# Reading the interface between a minibinder and a Sphingobium receiver-domain protein

Target, a cyclic-phosphate processing Receiver domain-containing protein from Sphingobium: MRIFLDDERLPPENEPDWLVVRSVPELLEMVSAHSAEITEISFDNDLQEELEGRHAVGRIVGDALNPAMHLPRLQRLTVHSANIVAAEAMIAMMHAAIRHEQIPAVEVRRRSALEHDYPIVPGKTPPL

Starting minibinder, 66 residues: QNYETLEEAFENASPEVVETVVDFMELGMGLSKEKLYQKADSNPTSRAIMIDFVMPLQADYEQRRQ

Co-folded model of the target and the binder:
């Protein structure tokens, strides 16, 4: 199972097997329910809500007191946010969590919306 | 370079970097700066993760200001 967190974008058209979630609460619910099945999560940051993508990263990979967030099949973490500062911070947290064995030593990938084409839900303006 | 406490790491970081770390942890886990210190003091893994998060952010901040 691959999960794509974005409030306005869709996954790449050539990758049809993503589950799309639109908010941090929705993502955390899916991670809690499907932790054993998740192979990848791709994060946007700017969700136009109080909880943004960086907070989801903090809860999923940064909270060493939360063993329920064990992801035994995780293969990749991707950041697709166009927000450069947020993306760098999210990636830094992922690497810190890997170094301290909070999560498996998986690939950390930046696939920015500035450089890659993600479809946009009709009538929406893409976030940064 | 090899800080033993989160407070020590924060004292040696720019205020902007400290704000970023607090923002990540405060809204995500409902922790104030003081509660982050308490969590770091009581949980060595959480402490190590947070210190390792501070250091690369500080290095990037310093590069961008040059």
């Amino acid at each position: 199972m691959r999960i794509f967190l974005d409030d306005e974008r869709l996954p790449p058209e050539n990758e049809p097997d993503w589950l799309v979630v639109r908010s941090v609460p929705e993502l955390l619910e899916m991670v809690s329910a499907h932790s054993a099945e998740i192979t990848e999560i791709s994060f946007d940051n700017d969700l136009q809500e109080e909880l943004e993508g960086r907070h989801a990263v903090g809860r999923i990979v940064g909270d060493a007191l939360n063993p329920a967030m064990h992801l035994p099949r995780l293969q990749r973490l991707t950041v697709h946010s166009a927000n450069i500062v947020a993306a760098e911070a999210m990636i830094a947290m992922m690497h810190a969590a890997i170094r301290h064995e909070q999560i498996p030593a998986v690939e950390v990938r930046r696939r920015s919306a500035l450089e890659h084409d993600y479809p946009i839900v009709p009538g929406k303006t893409p976030p940064l | 370079q090899n800080y033993e406490t989160l407070e020590e790491a924060f004292e040696n970081a720019s205020p902007e970097v400290v704000e970023t770390v607090v923002d990540f942890m405060e809204l995500g886990m409902g922790l104030s700066k003081e509660k982050l210190y308490q969590k770091a003091d009581s949980n060595p893994t959480s402490r190590a993760i947070m210190i390792d998060f501070v250091m690369p952010l500080q290095a990037d901040y310093e590069q961008r200001r040059q």

The site on the target is mostly helical. Its nonpolar surface includes A89, M90, A92, M93, A96 and A97, while R54, H55, D63, E88, R99, H100 and E101 offer charged or polar groups. The binder meets it mainly through helices 2 and 4.

All structures and changes in binding described here are computed, and none has been checked by experiment. Each mutant is made from the working design, the best one so far, and compared with it.

## 1. D52→W

D52→W is predicted to weaken binding. In binder helix 4, the aspartate forms a salt bridge with target R99 and a hydrogen bond with target H100. Tryptophan removes the charge and adds bulk, either of which could be costly, but the mutant cannot be placed reliably on the target. D52 stays.

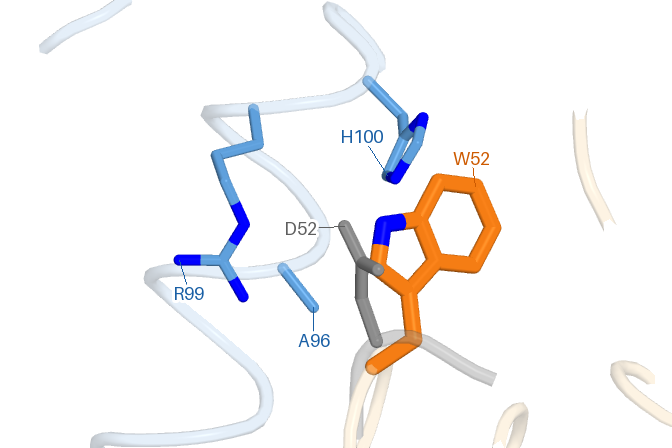
D52→W laid onto the earlier design's pose, with the old side chain gray, the new one orange, and target A96, R99 and H100 blue. Throughout, dashed lines are the polar contacts of just the one model drawn; the discussion ignores those that don't recur across predictions.

## 2. F24→M

The calculation strongly favors F24→M. The helix 2 phenylalanine lies against target R54, A89, M90 and M93, and methionine keeps all but M90. Elsewhere, binder M29 gains contact with target G62, and binder D60 with target E88. A flexible nonpolar chain may let the surfaces settle together better than a rigid ring does. M24 joins the working design.

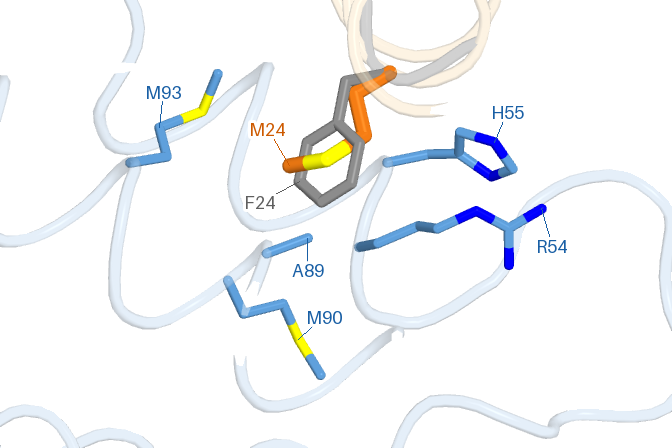
F24→M beside target R54, H55, A89, M90 and M93.

## 3. D23→P

D23→P is expected to hurt badly. The aspartate pairs with target R54 and hydrogen-bonds to target H55. Proline's side chain can do neither and may also distort helix 2, although no dependable bound model emerges to show this. D23 is retained.

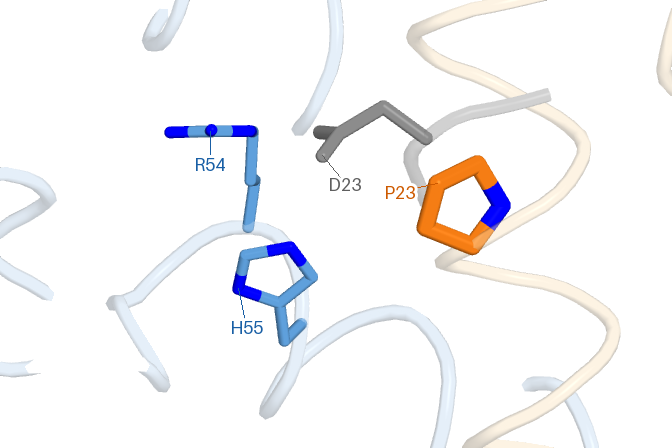
D23→P with target R54 and H55.

## 4. F53→I

F53→I leaves predicted binding about the same. The helix 4 ring covers target A89, A92 and M93, whereas isoleucine covers A92, M93 and A96. Binder M29, K39 and I49 also pick up contact with target L65, without net benefit. One nonpolar arrangement seems to replace another, and F53 stays.

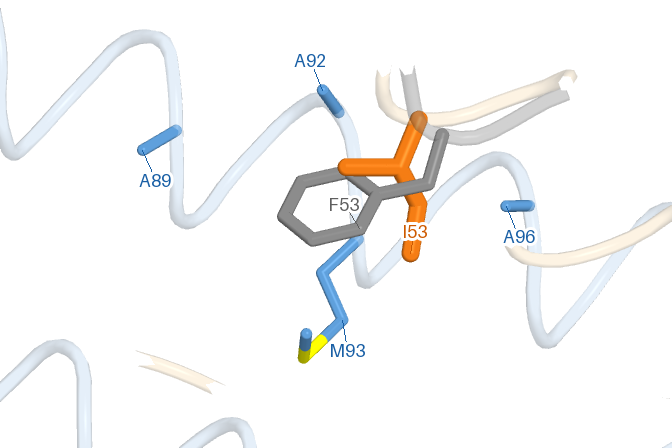
F53→I near target A89, A92, M93 and A96.

## 5. S46→F

S46→F is computed to be favorable. The serine in helix 4 has no consistent target partner, and phenylalanine only grazes target L65. So little contact does not readily explain the gain. F46 is carried forward.

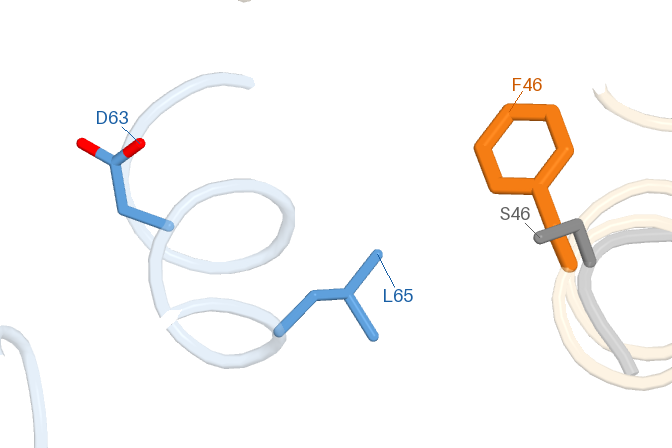
S46→F alongside target D63 and L65.

## 6. D52→Q

By the score, D52→Q is far inferior. Glutamine can form hydrogen bonds, but it is longer than aspartate and lacks the charge that pairs with target R99. Its bound position is uncertain, yet the result suggests that polarity alone is insufficient here. D52 remains.

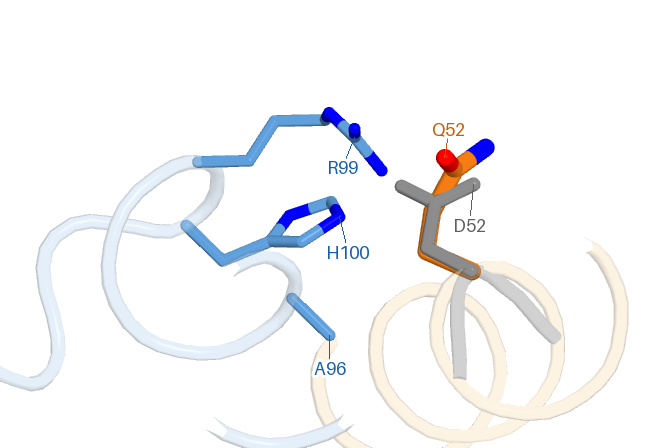
D52→Q overlaid on the earlier design's pose, with target A96, R99 and H100.

## 7. L27→S/L57→V/R64→Y

Together, L27→S/L57→V/R64→Y are predicted to weaken binding greatly. In helix 2, S27 keeps leucine's contact with target H55 and adds a hydrogen bond to its backbone. In helix 4, the shorter V57 retains target A89 but loses E88, and Y64 trades a salt bridge with target E88 for contact with I84.

Binder M24 and Y61 gain packing, while binder M29 loses target G62. Losing the grip on E88 may contribute, but the three effects cannot be separated. None is kept.

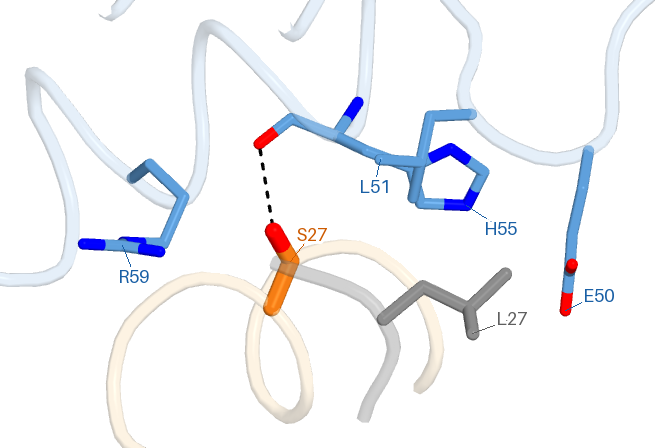
L27→S among target E50, L51, H55 and R59.

## 8. R64→V

R64→V is disfavored by the calculation. Arginine reaches from helix 4 to lie against target E88 and pair with its charge. The short, neutral valine hardly reaches it, so the lost salt bridge is a likely cause. R64 stays.

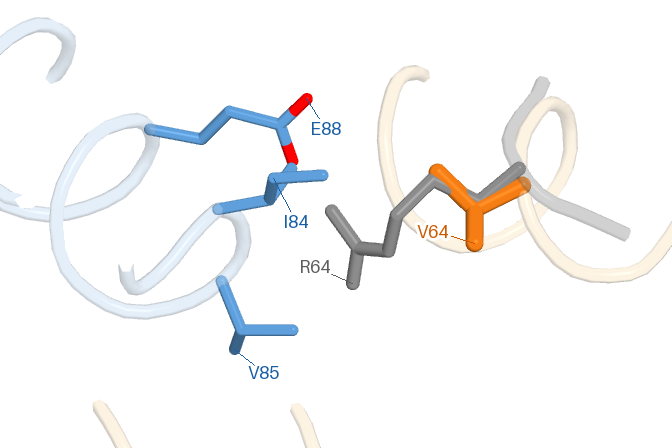
R64→V with target I84, V85 and E88.

## 9. L27→P

L27→P is computed to be highly unfavorable. Proline still touches target H55, but binder D23 exchanges its packing and hydrogen bond there for a backbone hydrogen bond. Binder M29 shifts from target G62 to R59, and binder M24 gains target V57. Proline lacks the backbone NH that helices rely on, so these shifts may reflect a disturbed helix 2. L27 is retained.

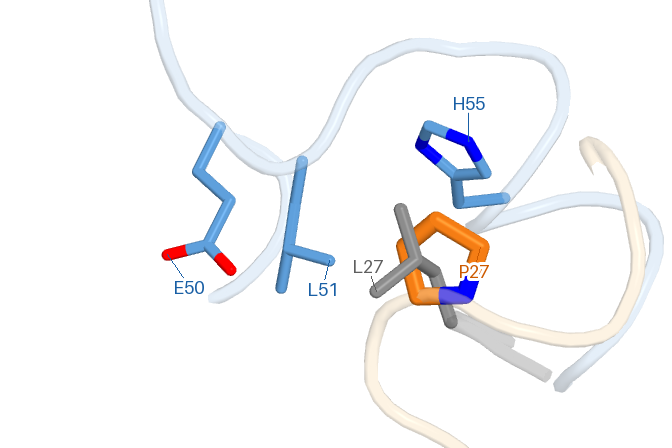
L27→P near target E50, L51 and H55.

## 10. D52→T

The calculation strongly disfavors D52→T, and the mutant has no trustworthy placement. Threonine is close to aspartate in size but neutral and branched. With tryptophan and glutamine also unfavorable, the simplest inference is that target R99 and H100 call for a carboxylate. D52 stays.

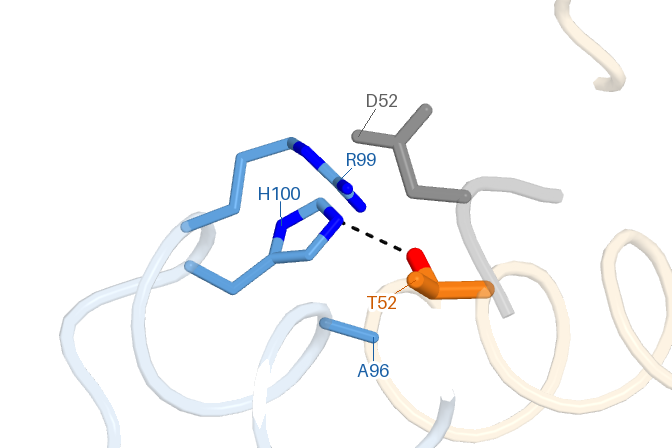
D52→T beside target A96, R99 and H100.

## 11. D23→T

D23→T is predicted to weaken binding sharply. A hydroxyl could in principle bond to target H55, but it cannot replace the salt bridge to target R54. The new contacts are unresolved, though loss of charge would fit both this result and the proline one. D23 remains.

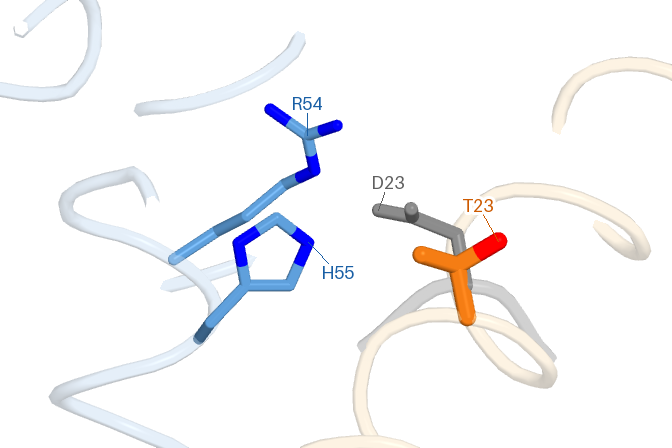
D23→T alongside target R54 and H55.

## 12. M25→W

M25→W is expected to hurt. This helix 2 methionine rests on target M93, and tryptophan adds target G62. Binder M29 gains target R59, but binder M24 loses target A89. The large ring may unsettle its neighbor's fit even while touching more surface itself. M25 is kept.

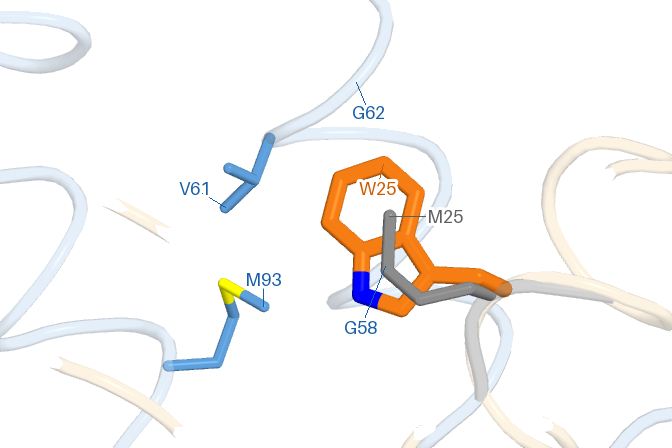
M25→W with target G58, V61, G62 and M93.

## 13. M24→Q

M24→Q is much inferior by the score, and how it would sit on the target is unclear. Methionine lies against target R54, A89 and M93. Glutamine has similar length and flexibility, so the likely problem is burying a polar amide on a largely nonpolar patch. M24 stays.

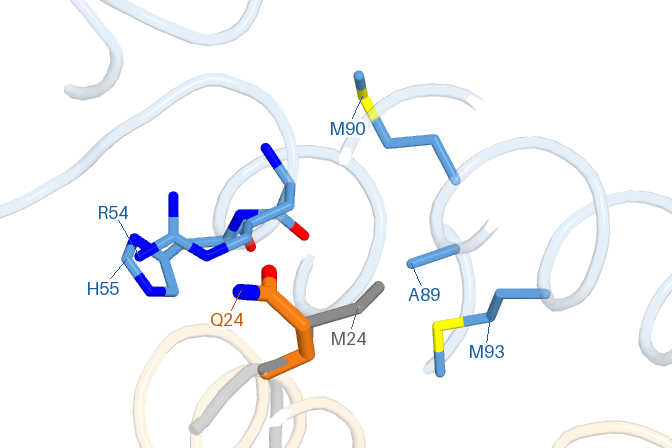
M24→Q laid onto the earlier design's pose, near target R54, H55, A89, M90 and M93.

## 14. L27→V

L27→V is computed to be roughly neutral. Valine touches target H55 just as leucine does, suggesting that this contact does not need leucine's full length. The working design keeps L27.

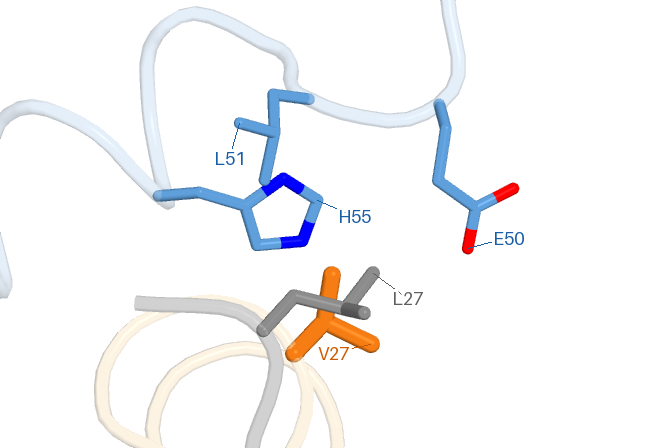
L27→V beside target E50, L51 and H55.

## 15. I49→F

I49→F is predicted to strengthen binding. In the working design, this helix 4 isoleucine reaches target H100 and Q102. Phenylalanine keeps both and extends to target G62, M93, A96 and A97, apparently filling room left by the small glycine and alanines.

Binder A48 gains a backbone hydrogen bond with target H100, and binder M29 and D52 add packing against target R59 and R99, respectively. Binder F53 loses target A89. F49 is adopted.

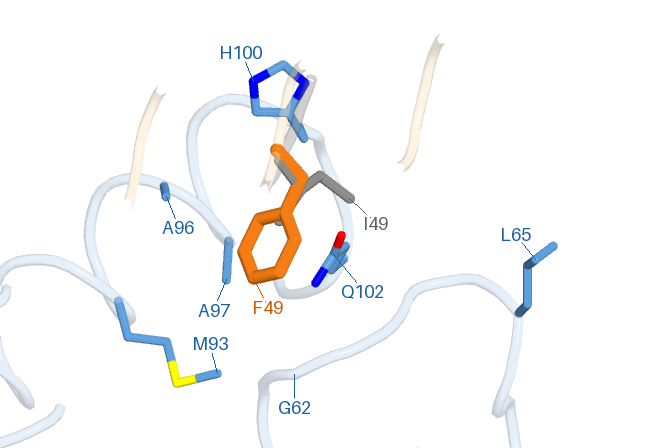
I49→F among target G62, M93, A96, A97, H100 and Q102.

## 16. M29→S/T45→K/P56→S

The combination M29→S/T45→K/P56→S is expected to help. In helix 2, M29 lies across target G58, R59, G62 and D63, whereas serine keeps D63 and hydrogen-bonds to the G58 backbone. In helix 4, T45 merely brushes target H100, while lysine forms a salt bridge with target E101. P56 has no stable partner, but serine hydrogen-bonds to target R99, and removing proline may also ease the helix.

Nearby contacts adjust: binder M25 gains target G62, and binder A48 swaps its hydrogen bond with target H100 for packing. No single substitution can be credited, and all three enter the working design.

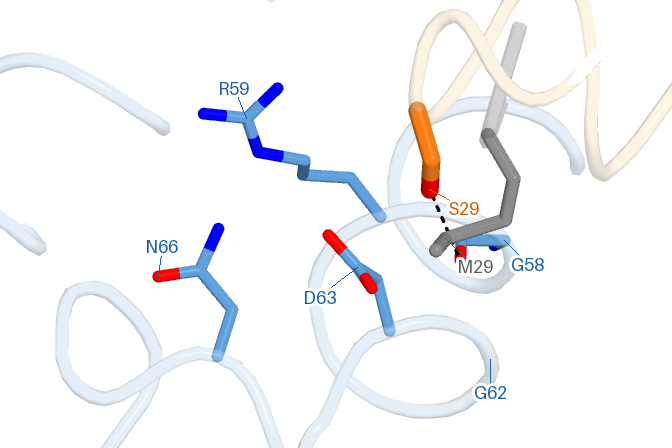
M29→S with target G58, R59, G62, D63 and N66.

## 17. F49→W

F49→W makes little difference to predicted binding. Tryptophan keeps phenylalanine's partners and adds target V61. However, binder M25 loses target G62, and target D63 loses both its contact with binder S29 and its salt bridge with binder K39. Gains and losses may cancel, and F49 stays.

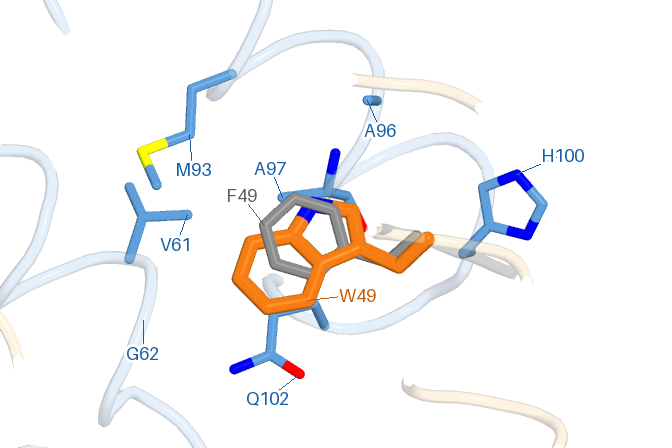
F49→W near target V61, G62, M93, A96, A97, H100 and Q102.

## 18. F53→L

The calculation rates F53→L about level with the working design. Either side chain covers target A92 and M93, and extra packing by binder M24, M25 and L57 brings no clear advantage. As the isoleucine mutant also suggests, an aromatic ring seems optional here. F53 is retained.

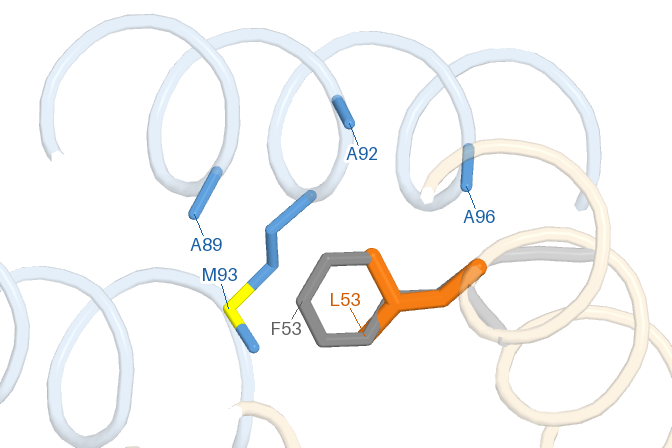
F53→L alongside target A89, A92, M93 and A96.

## 19. N43→L

N43→L is expected neither to help nor to hurt. Both residues only skim target L65 from a binder loop, probably too lightly for added hydrophobicity to matter. N43 stays.

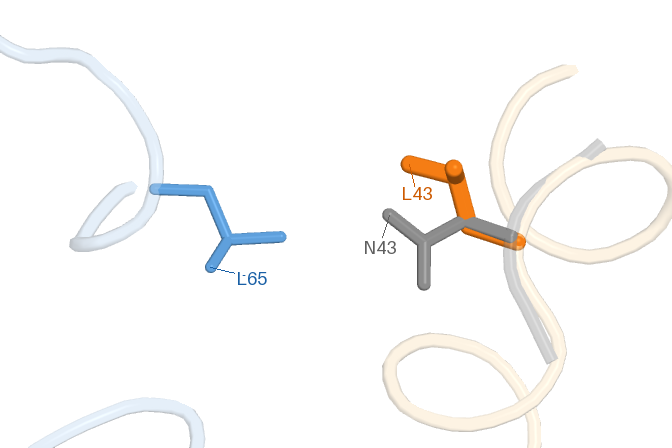
N43→L beside target L65.

## What this target wants from a binder

The best design overall is mutant 16, which carries F24→M/M29→S/T45→K/S46→F/I49→F/P56→S relative to the start. It is far superior to the starting design by the score, and its interface is modelled with confidence.

Final sequence: QNYETLEEAFENASPEVVETVVDMMELGSGLSKEKLYQKADSNPKFRAFMIDFVMSLQADYEQRRQ

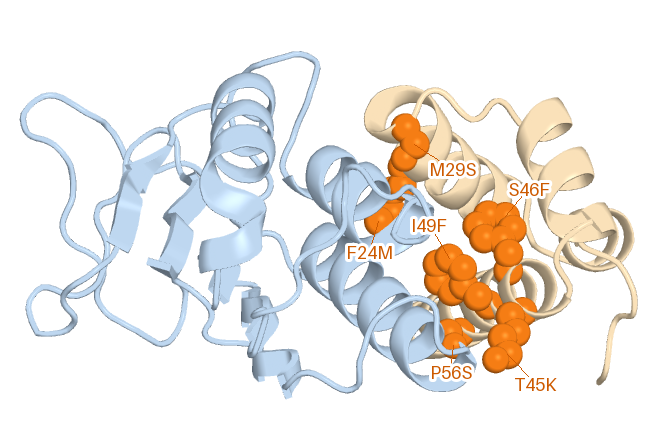
The whole final complex, with the target pale blue, the binder pale orange, and side chains that differ from the start as orange spheres.

The predictions favor two acidic anchors on the binder: D23 against target R54 and H55, and D52 against target R99 and H100. Every replacement tried at either position is uncharged and disfavored. Binder R64, which pairs with target E88, is likewise preferred over valine.

Around target M93, they favor nonpolar side chains of suitable shape. Binder position 24 does best with methionine, position 49 with an aromatic ring, and position 53 accepts phenylalanine, isoleucine or leucine. Against target H55, binder position 27 takes leucine or valine. Binder S29, K45 and S56 are favored as a group and add polar contacts, while F46 is favored for reasons its contacts leave unclear.

The calculations argue against removing the anchoring charges, putting proline at binder position 23 or 27, placing a polar amide at 24, or adding tryptophan's bulk at 25. Extra contact alone does not ensure better predicted binding, so each substitution is best judged together with what its neighbors gain and lose.